The target is ribosome-binding factor A from the Patescibacteria group: MSRMEQVNELLRGELANLISREITLDNGLITIIYVKCSPNLNQATVGISVLPETMSGTALRALRKHSSGFSGILKKKISLKFIPKFRWVVDSQERYAVEIDNAINEINKRDD

The starting binder is a nanobody, numbered sequentially along its chain: EVQLVESGGGLVQAGGSLRLSCVASGITISNRQMAWYRQPPGNERDWVATINGRITAYADSVKGRFTVSRDNAKNTLYLQMNSLEPEDTATYYCWDQANRIWGQGTLVTVSS

In silico complex, binder last:
Amino acid sequence: MSRMEQVNELLRGELANLISREITLDNGLITIIYVKCSPNLNQATVGISVLPETMSGTALRALRKHSSGFSGILKKKISLKFIPKFRWVVDSQERYAVEIDNAINEINKRDD
Amino acid sequence: EVQLVESGGGLVQAGGSLRLSCVASGITISNRQMAWYRQPPGNERDWVATINGRITAYADSVKGRFTVSRDNAKNTLYLQMNSLEPEDTATYYCWDQANRIWGQGTLVTVSS
Repeated sequence: MSRMEQVNELLRGELANLISREITLDNGLITIIYVKCSPNLNQATVGISVLPETMSGTALRALRKHSSGFSGILKKKISLKFIPKFRWVVDSQERYAVEIDNAINEINKRDD
Repeated sequence: EVQLVESGGGLVQAGGSLRLSCVASGITISNRQMAWYRQPPGNERDWVATINGRITAYADSVKGRFTVSRDNAKNTLYLQMNSLEPEDTATYYCWDQANRIWGQGTLVTVSS
């Protein structure tokens, strides 16, 4: 696993911990799909899935509101020299497990 | 007084199953965001699963093996753990997001 992949996985786990602890949606949930840091570690794109998808706008607002707080917590918790700025995006590319003809769970459907 | 009490932990061989319970008092858990975390020996707490209403989400490491559910009549949150691996060894905690309360934890040890 490359150094960048190790950083991406570290941040994915830590953000999952923070989102689960700090954010509540009314009848909704946020799941992290991926983290991709820029090569210079100044920015990280965080792809999320929101269930139900109609809560996507609300989820993004909540994540953006909490971003600086998350960064503050992570600065104290993990050994990275700098915590990247988080850019939150809804990941519409979570594909159906497309070779399965009939097994689409209602919670796996995604829109932009 | 709001209190969460976990139970159901114990020693189990790899491949086995356990069901953890988290009994709540002082609050009603129906339709609340509740979560399970685990703390492996010598490590920090990591998110395992969340339930909010009928919607559930799981950490990648447990997806397909663990199921979170609740029984509103018993005011109890459950974690059904199947196909247990030694890496699942941890103290498991339930978390109530609204009151920001942890339970005392229940120890699960998975032997190889």

The site centres on a target helix carrying Asn17, Ser20, Arg21 and Glu22, and on the stretch that follows, from Ile23 to Leu29. The nanobody's framework and CDR3 loop lie against the helix, while CDR1 and CDR2 reach the stretch beyond it. All structures here are predicted, and every binding outcome is computed from them, not measured. Each step mutates the template, meaning the best binder so far.

## Step 1: Thr56Val

Problem: Thr56 in CDR2 only grazes target Leu29. Does Thr56Val leave binding better or worse?

Solution: Better, by prediction, and it enters the template. The pose shifts, with Val56 resting against target Ile100 and forming a backbone-to-backbone hydrogen bond with target Val98. Trading a hydroxyl for a methyl may suit this greasy patch, though the backbone bond does not itself require valine.

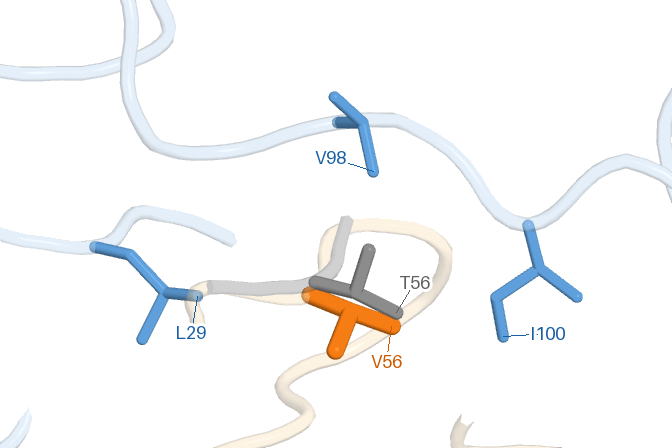
Thr56Val with the old binder laid onto the new pose, showing the old side chain in gray, the new in orange, and target Leu29, Val98 and Ile100 in blue. In every panel, a dashed line is a polar contact in that particular model; the discussion ignores those that don't recur across predictions.

## Step 2: Ile51Trp+Asn52Gln

Problem: Binder Ile51 touches target Ile100, while Asn52 contacts target Leu29 and hydrogen-bonds to the target backbone at Leu25 and Gly28. Would Ile51Trp+Asn52Gln outcompete the template?

Solution: No, it is predicted to lose badly. No reliable pose emerges. Tryptophan may be too bulky, or glutamine too long to keep those bonds.

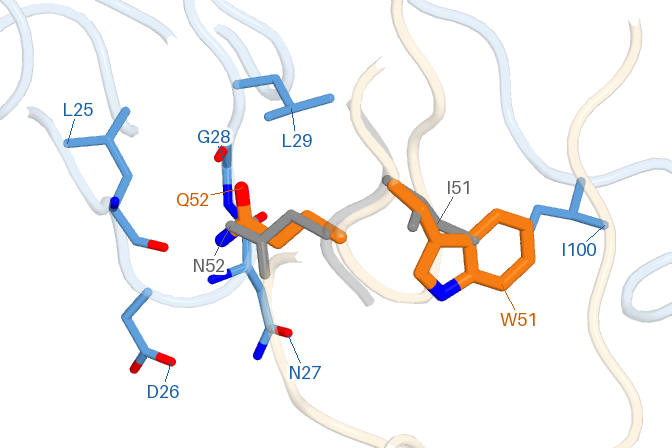
Ile51Trp+Asn52Gln laid onto the earlier pose, near target Leu25, Gly28, Leu29 and Ile100.

## Step 3: Ile55Pro

Problem: Ile55 in CDR2 nestles against target Leu29 and Leu51. Is Ile55Pro bad news for binding?

Solution: Yes, predicted binding suffers greatly. The binder cannot be placed with confidence, perhaps because proline's rigid ring distorts the loop.

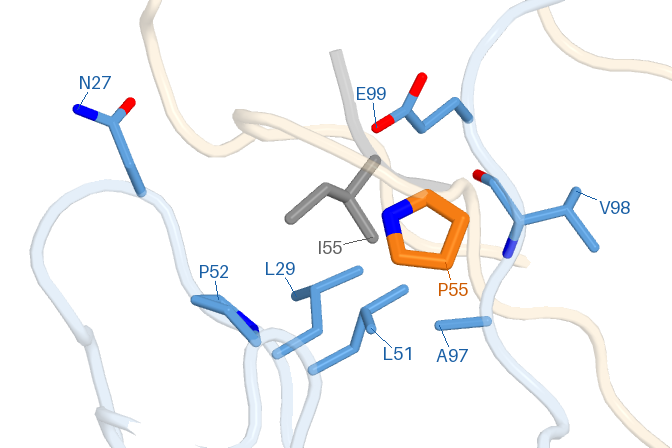
Ile55Pro laid onto the earlier pose, near target Leu29, Leu51 and Pro52.

## Step 4: Gln33His

Problem: Gln33 in CDR1 hydrogen-bonds to the backbone of target Ile23 and leans on target Thr24. How would Gln33His change the interaction?

Solution: It is expected to weaken it sharply. No dependable pose remains. Histidine is polar too, but its ring probably cannot copy glutamine's flexible reach.

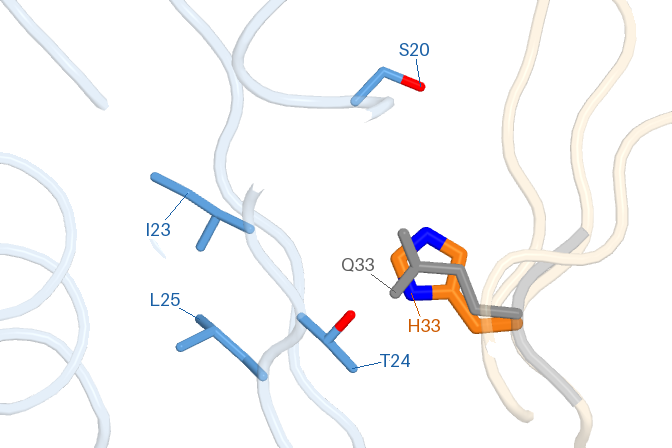
Gln33His beside target Ser20, Ile23, Thr24 and Leu25.

## Step 5: Ile55Leu+Gln97Asn

Problem: Ile55 meets target Leu29 and Leu51. Gln97 in CDR3 lies against target Arg21, hydrogen-bonding to its backbone and to target Thr24. What is the net effect of Ile55Leu+Gln97Asn?

Solution: A net gain in predicted binding, and both mutations carry forward. Leu55 keeps both leucine contacts and adds target Gly28. Asn97 keeps the Thr24 bond and now bonds to the target backbone at Ser20 and Ile23, while binder Tyr37 loses its packing with Arg21. Either substitution could account for the gain.

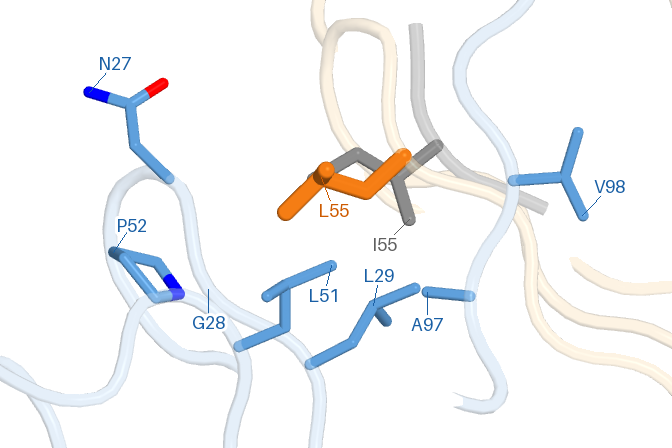
Ile55Leu among target Gly28, Leu29, Leu51 and Pro52.

## Step 6: Gln33Ile

Problem: Gln33 still holds the target's Ile23 backbone and touches Thr24. Is Gln33Ile an upgrade or a downgrade?

Solution: A steep predicted downgrade, with no convincing pose. Isoleucine's side chain cannot hydrogen-bond, which suggests that glutamine's link to the target backbone matters.

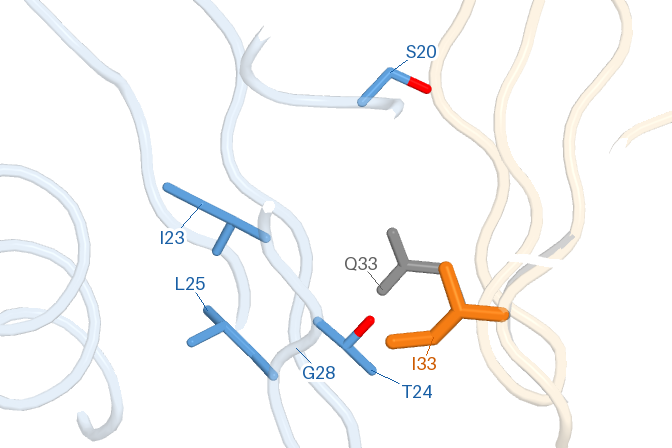
Gln33Ile laid onto the earlier pose, near target Ser20, Ile23 and Thr24.

## Step 7: Asn52Leu+Leu55Tyr

Problem: Asn52 bonds to the target backbone at Leu25 and Gly28, and Leu55 covers target Gly28, Leu29 and Leu51. Does Asn52Leu+Leu55Tyr bind better or worse?

Solution: Far worse, as modelled, and the placement becomes uncertain. Leucine forfeits asparagine's hydrogen bonds, and tyrosine may crowd the patch. Their effects cannot be separated here.

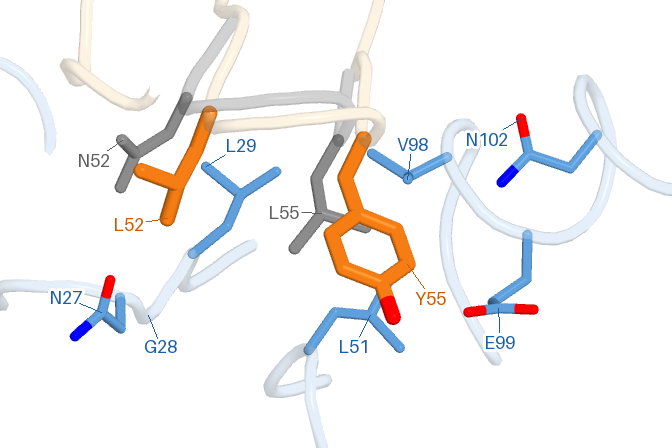
Asn52Leu+Leu55Tyr near target Gly28, Leu29 and Leu51.

## Step 8: Ser30Arg

Problem: Ser30 in CDR1 has no lasting contact with the target. Would Ser30Arg outcompete the template?

Solution: Plausibly not; they look evenly matched in prediction, so the template stays. Arginine finds no stable partner either.

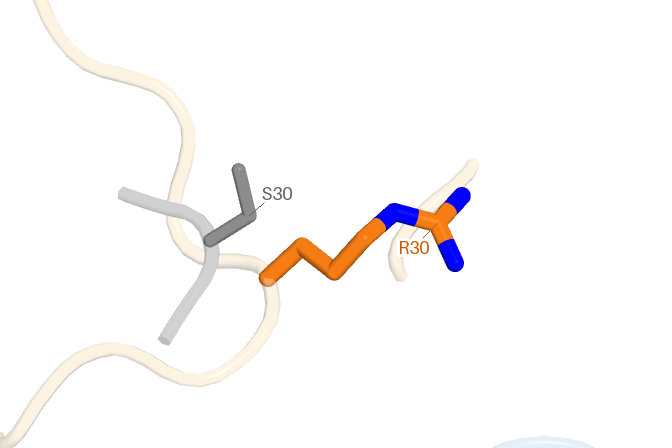
Ser30Arg, with no target residue close enough to draw.

## Step 9: Thr50Lys+Asn97Arg

Problem: Thr50 in CDR2 hydrogen-bonds to target Ser20 and touches target Leu29, while Asn97 bonds to target Ser20, Ile23 and Thr24. Does Thr50Lys+Asn97Arg spell trouble?

Solution: Yes, computed binding falls steeply, and no trustworthy pose appears. Both original residues are compact and converge on Ser20, where long, charged side chains probably lack room.

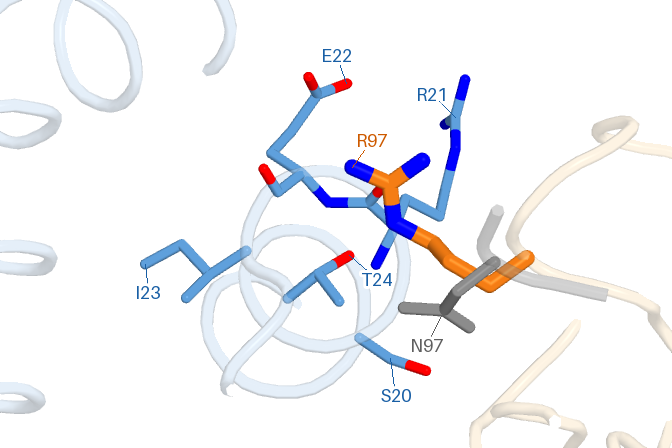
Asn97Arg beside target Ser20 through Thr24.

## Step 10: Leu55Trp

Problem: Leu55 sits against target Gly28, Leu29 and Leu51. How would Leu55Trp change the interaction?

Solution: It is predicted to weaken it. Trp55 keeps both leucines, trades target Gly28 for Pro52, and hydrogen-bonds to the backbone of target Asn27. These contacts don't explain the loss, though the large ring may fit less comfortably.

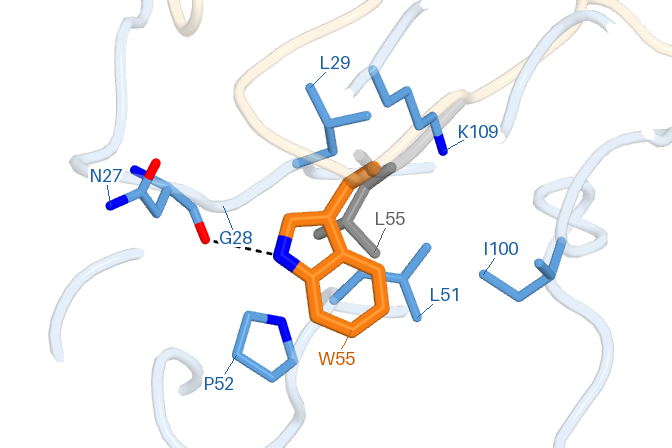
Leu55Trp among target Asn27, Leu29, Leu51 and Pro52.

## Step 11: Gln33Leu+Ala57Tyr

Problem: Gln33 engages target Ile23 and Thr24, and Ala57 in CDR2 just brushes target Leu29 and Thr31. What is the net effect of Gln33Leu+Ala57Tyr?

Solution: A large net loss in modelled binding. The binder adopts a different pose, with Leu33 against target Ile100 and Tyr57 against target Ile104 and Ile107. These hydrophobic contacts apparently cannot replace the original arrangement.

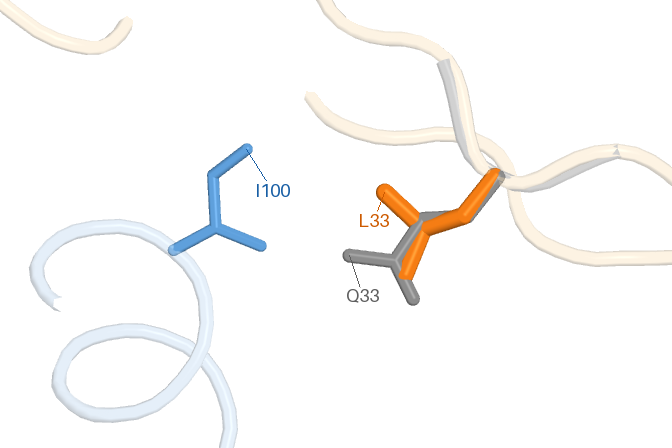
Gln33Leu near target Ile100, with the old binder laid onto the new pose.

## Step 12: Tyr58Asn

Problem: Tyr58 in CDR2 makes no consistent target contact. Is Tyr58Asn an upgrade or a downgrade?

Solution: A predicted upgrade, and it joins the template. Asn58 has no regular partner either, and binder Asn52 loses its packing with target Leu29, so the contacts leave this gain unexplained.

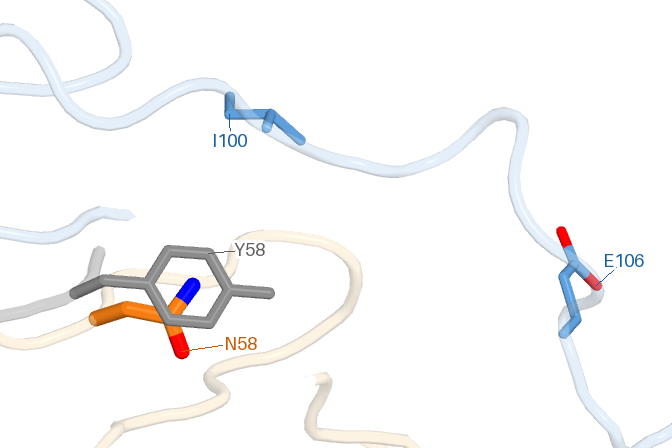
Tyr58Asn with target Ile100 and Glu106.

## Step 13: Ser30Arg

Problem: Ser30 still lacks a steady partner in the updated template. Does Ser30Arg now leave binding better or worse?

Solution: Neither; predicted binding is about equal, and serine stays. Arginine again forms no lasting contact, suggesting that this position lies outside the working interface.

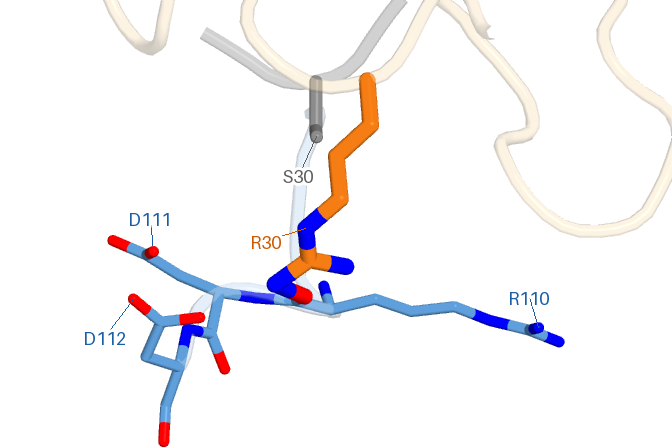
Ser30Arg with target Arg110, Asp111 and Asp112.

## Step 14: Arg54Tyr+Asn97Asp

Problem: Arg54 in CDR2 skims target Ile100 and Asn102. Asn97 bonds to target Thr24 and the target backbone at Ser20 and Ile23. Would Arg54Tyr+Asn97Asp outcompete the template?

Solution: No, it is expected to lose by a wide margin, with no clear pose. Aspartate cannot donate hydrogen bonds to backbone carbonyls and brings negative charge near target Glu22. That is a plausible cause, but the tyrosine may contribute.

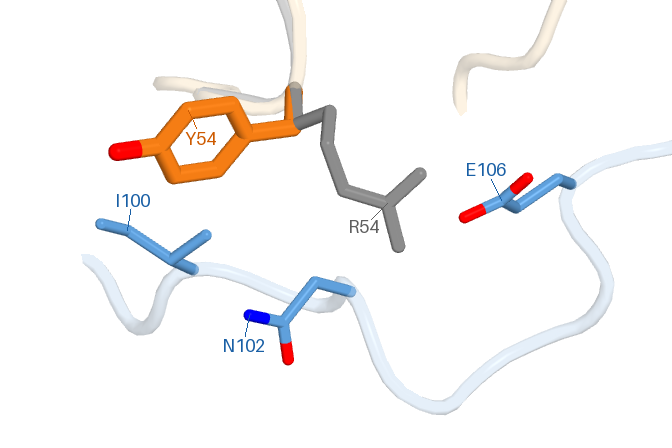
Arg54Tyr laid onto the earlier pose, near target Ile100, Asn102 and Glu106.

## Step 15: Met34Ile+Asn97Thr

Problem: Met34 in CDR1 has no regular target contact, while Asn97 bonds to target Ser20, Ile23 and Thr24. Is Met34Ile+Asn97Thr bad news?

Solution: No, good news: predicted binding rises, and both mutations are kept. Thr97 retains the Ser20 backbone bond and fits against target Glu22, Ile23 and Thr24. Binder Tyr37 regains its packing with target Arg21, while binder Trp47 loses its packing with Ser20. Threonine's mix of hydroxyl and methyl may suit this spot, though Ile34, still off the interface, could help indirectly.

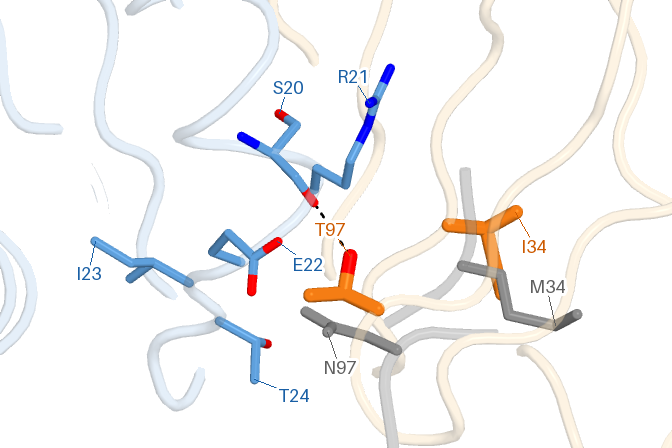
Met34Ile+Asn97Thr with target Ser20 through Thr24.

## Step 16: Val56Thr

Problem: Val56 touches target Ile100 and pairs backbones with target Val98. How would the reversal Val56Thr change the interaction?

Solution: It likely wouldn't, by prediction, and valine stays. Thr56 loses both contacts and only grazes target Leu29, so the contacts don't explain the tie. Perhaps the intervening mutations make valine's earlier advantage dispensable.

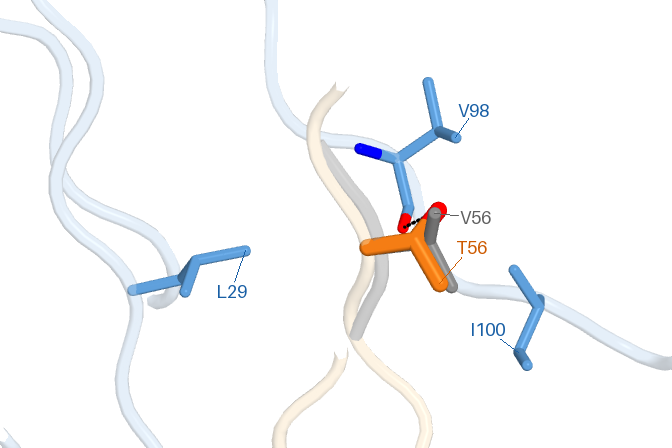
Val56Thr near target Leu29, Val98 and Ile100.

## Step 17: Ala35Phe+Arg100Leu

Problem: Ala35 in CDR1 lightly touches target Ser20, and Arg100 in CDR3 forms a salt bridge with target Glu22. What is the net effect of Ala35Phe+Arg100Leu?

Solution: A heavy net loss in computed binding, with no credible pose. Leucine cannot keep the salt bridge, and phenylalanine may collide with the helix. Either could be responsible.

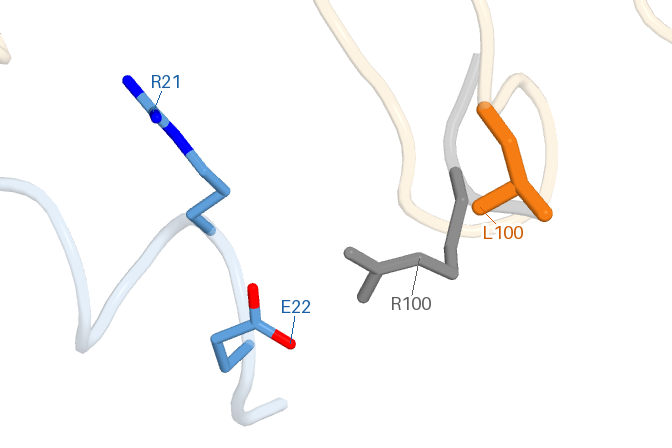
Arg100Leu laid onto the earlier pose, beside target Arg21 and Glu22.

## What this target wants

The best design carries Met34Ile+Ile55Leu+Thr56Val+Tyr58Asn+Gln97Thr. It has a confidently modelled interface and is predicted to bind far better than the start.

Its sequence is: EVQLVESGGGLVQAGGSLRLSCVASGITISNRQIAWYRQPPGNERDWVATINGRLVANADSVKGRFTVSRDNAKNTLYLQMNSLEPEDTATYYCWDTANRIWGQGTLVTVSS

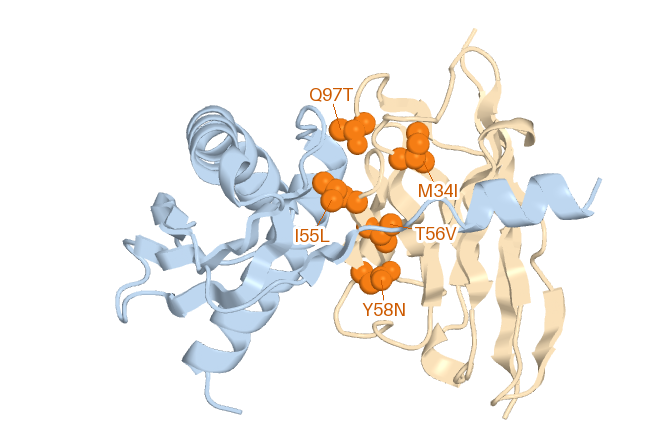
The final complex, with the target pale blue, the binder pale orange and the side chains that differ from the start as orange spheres.

The predictions favor neutral, polar side chains that hydrogen-bond to the target from Ser20 to Gly28, largely through its backbone. The binder supplies Gln33, Thr50, Asn52 and a compact residue at 97, threonine or asparagine. The case for Gln33 is clearest, since the others change only in paired mutations.

Against target Leu29 and Leu51, the predictions favor a medium aliphatic residue at binder position 55, leucine or isoleucine, over proline or tryptophan. Binder Val56 extends the interface to target Val98 and Ile100, although threonine does about as well in the final background. Asparagine is favored over tyrosine at binder position 58, without an evident contact.

Along the helix, binder Tyr37, Trp95 and Trp102 surround target Arg21, and Trp47 covers target Ala16. Salt bridges join binder Glu44, Asp60 and Arg100 to target Lys77, Arg12 and Glu22, respectively. These aromatic and charged contacts appear in both the starting and final models, though none is tested alone.

Overall, the predictions favor keeping the hydrogen-bond donors, avoiding new bulk or charge around target Ser20, and making modest changes of shape where the binder already fits.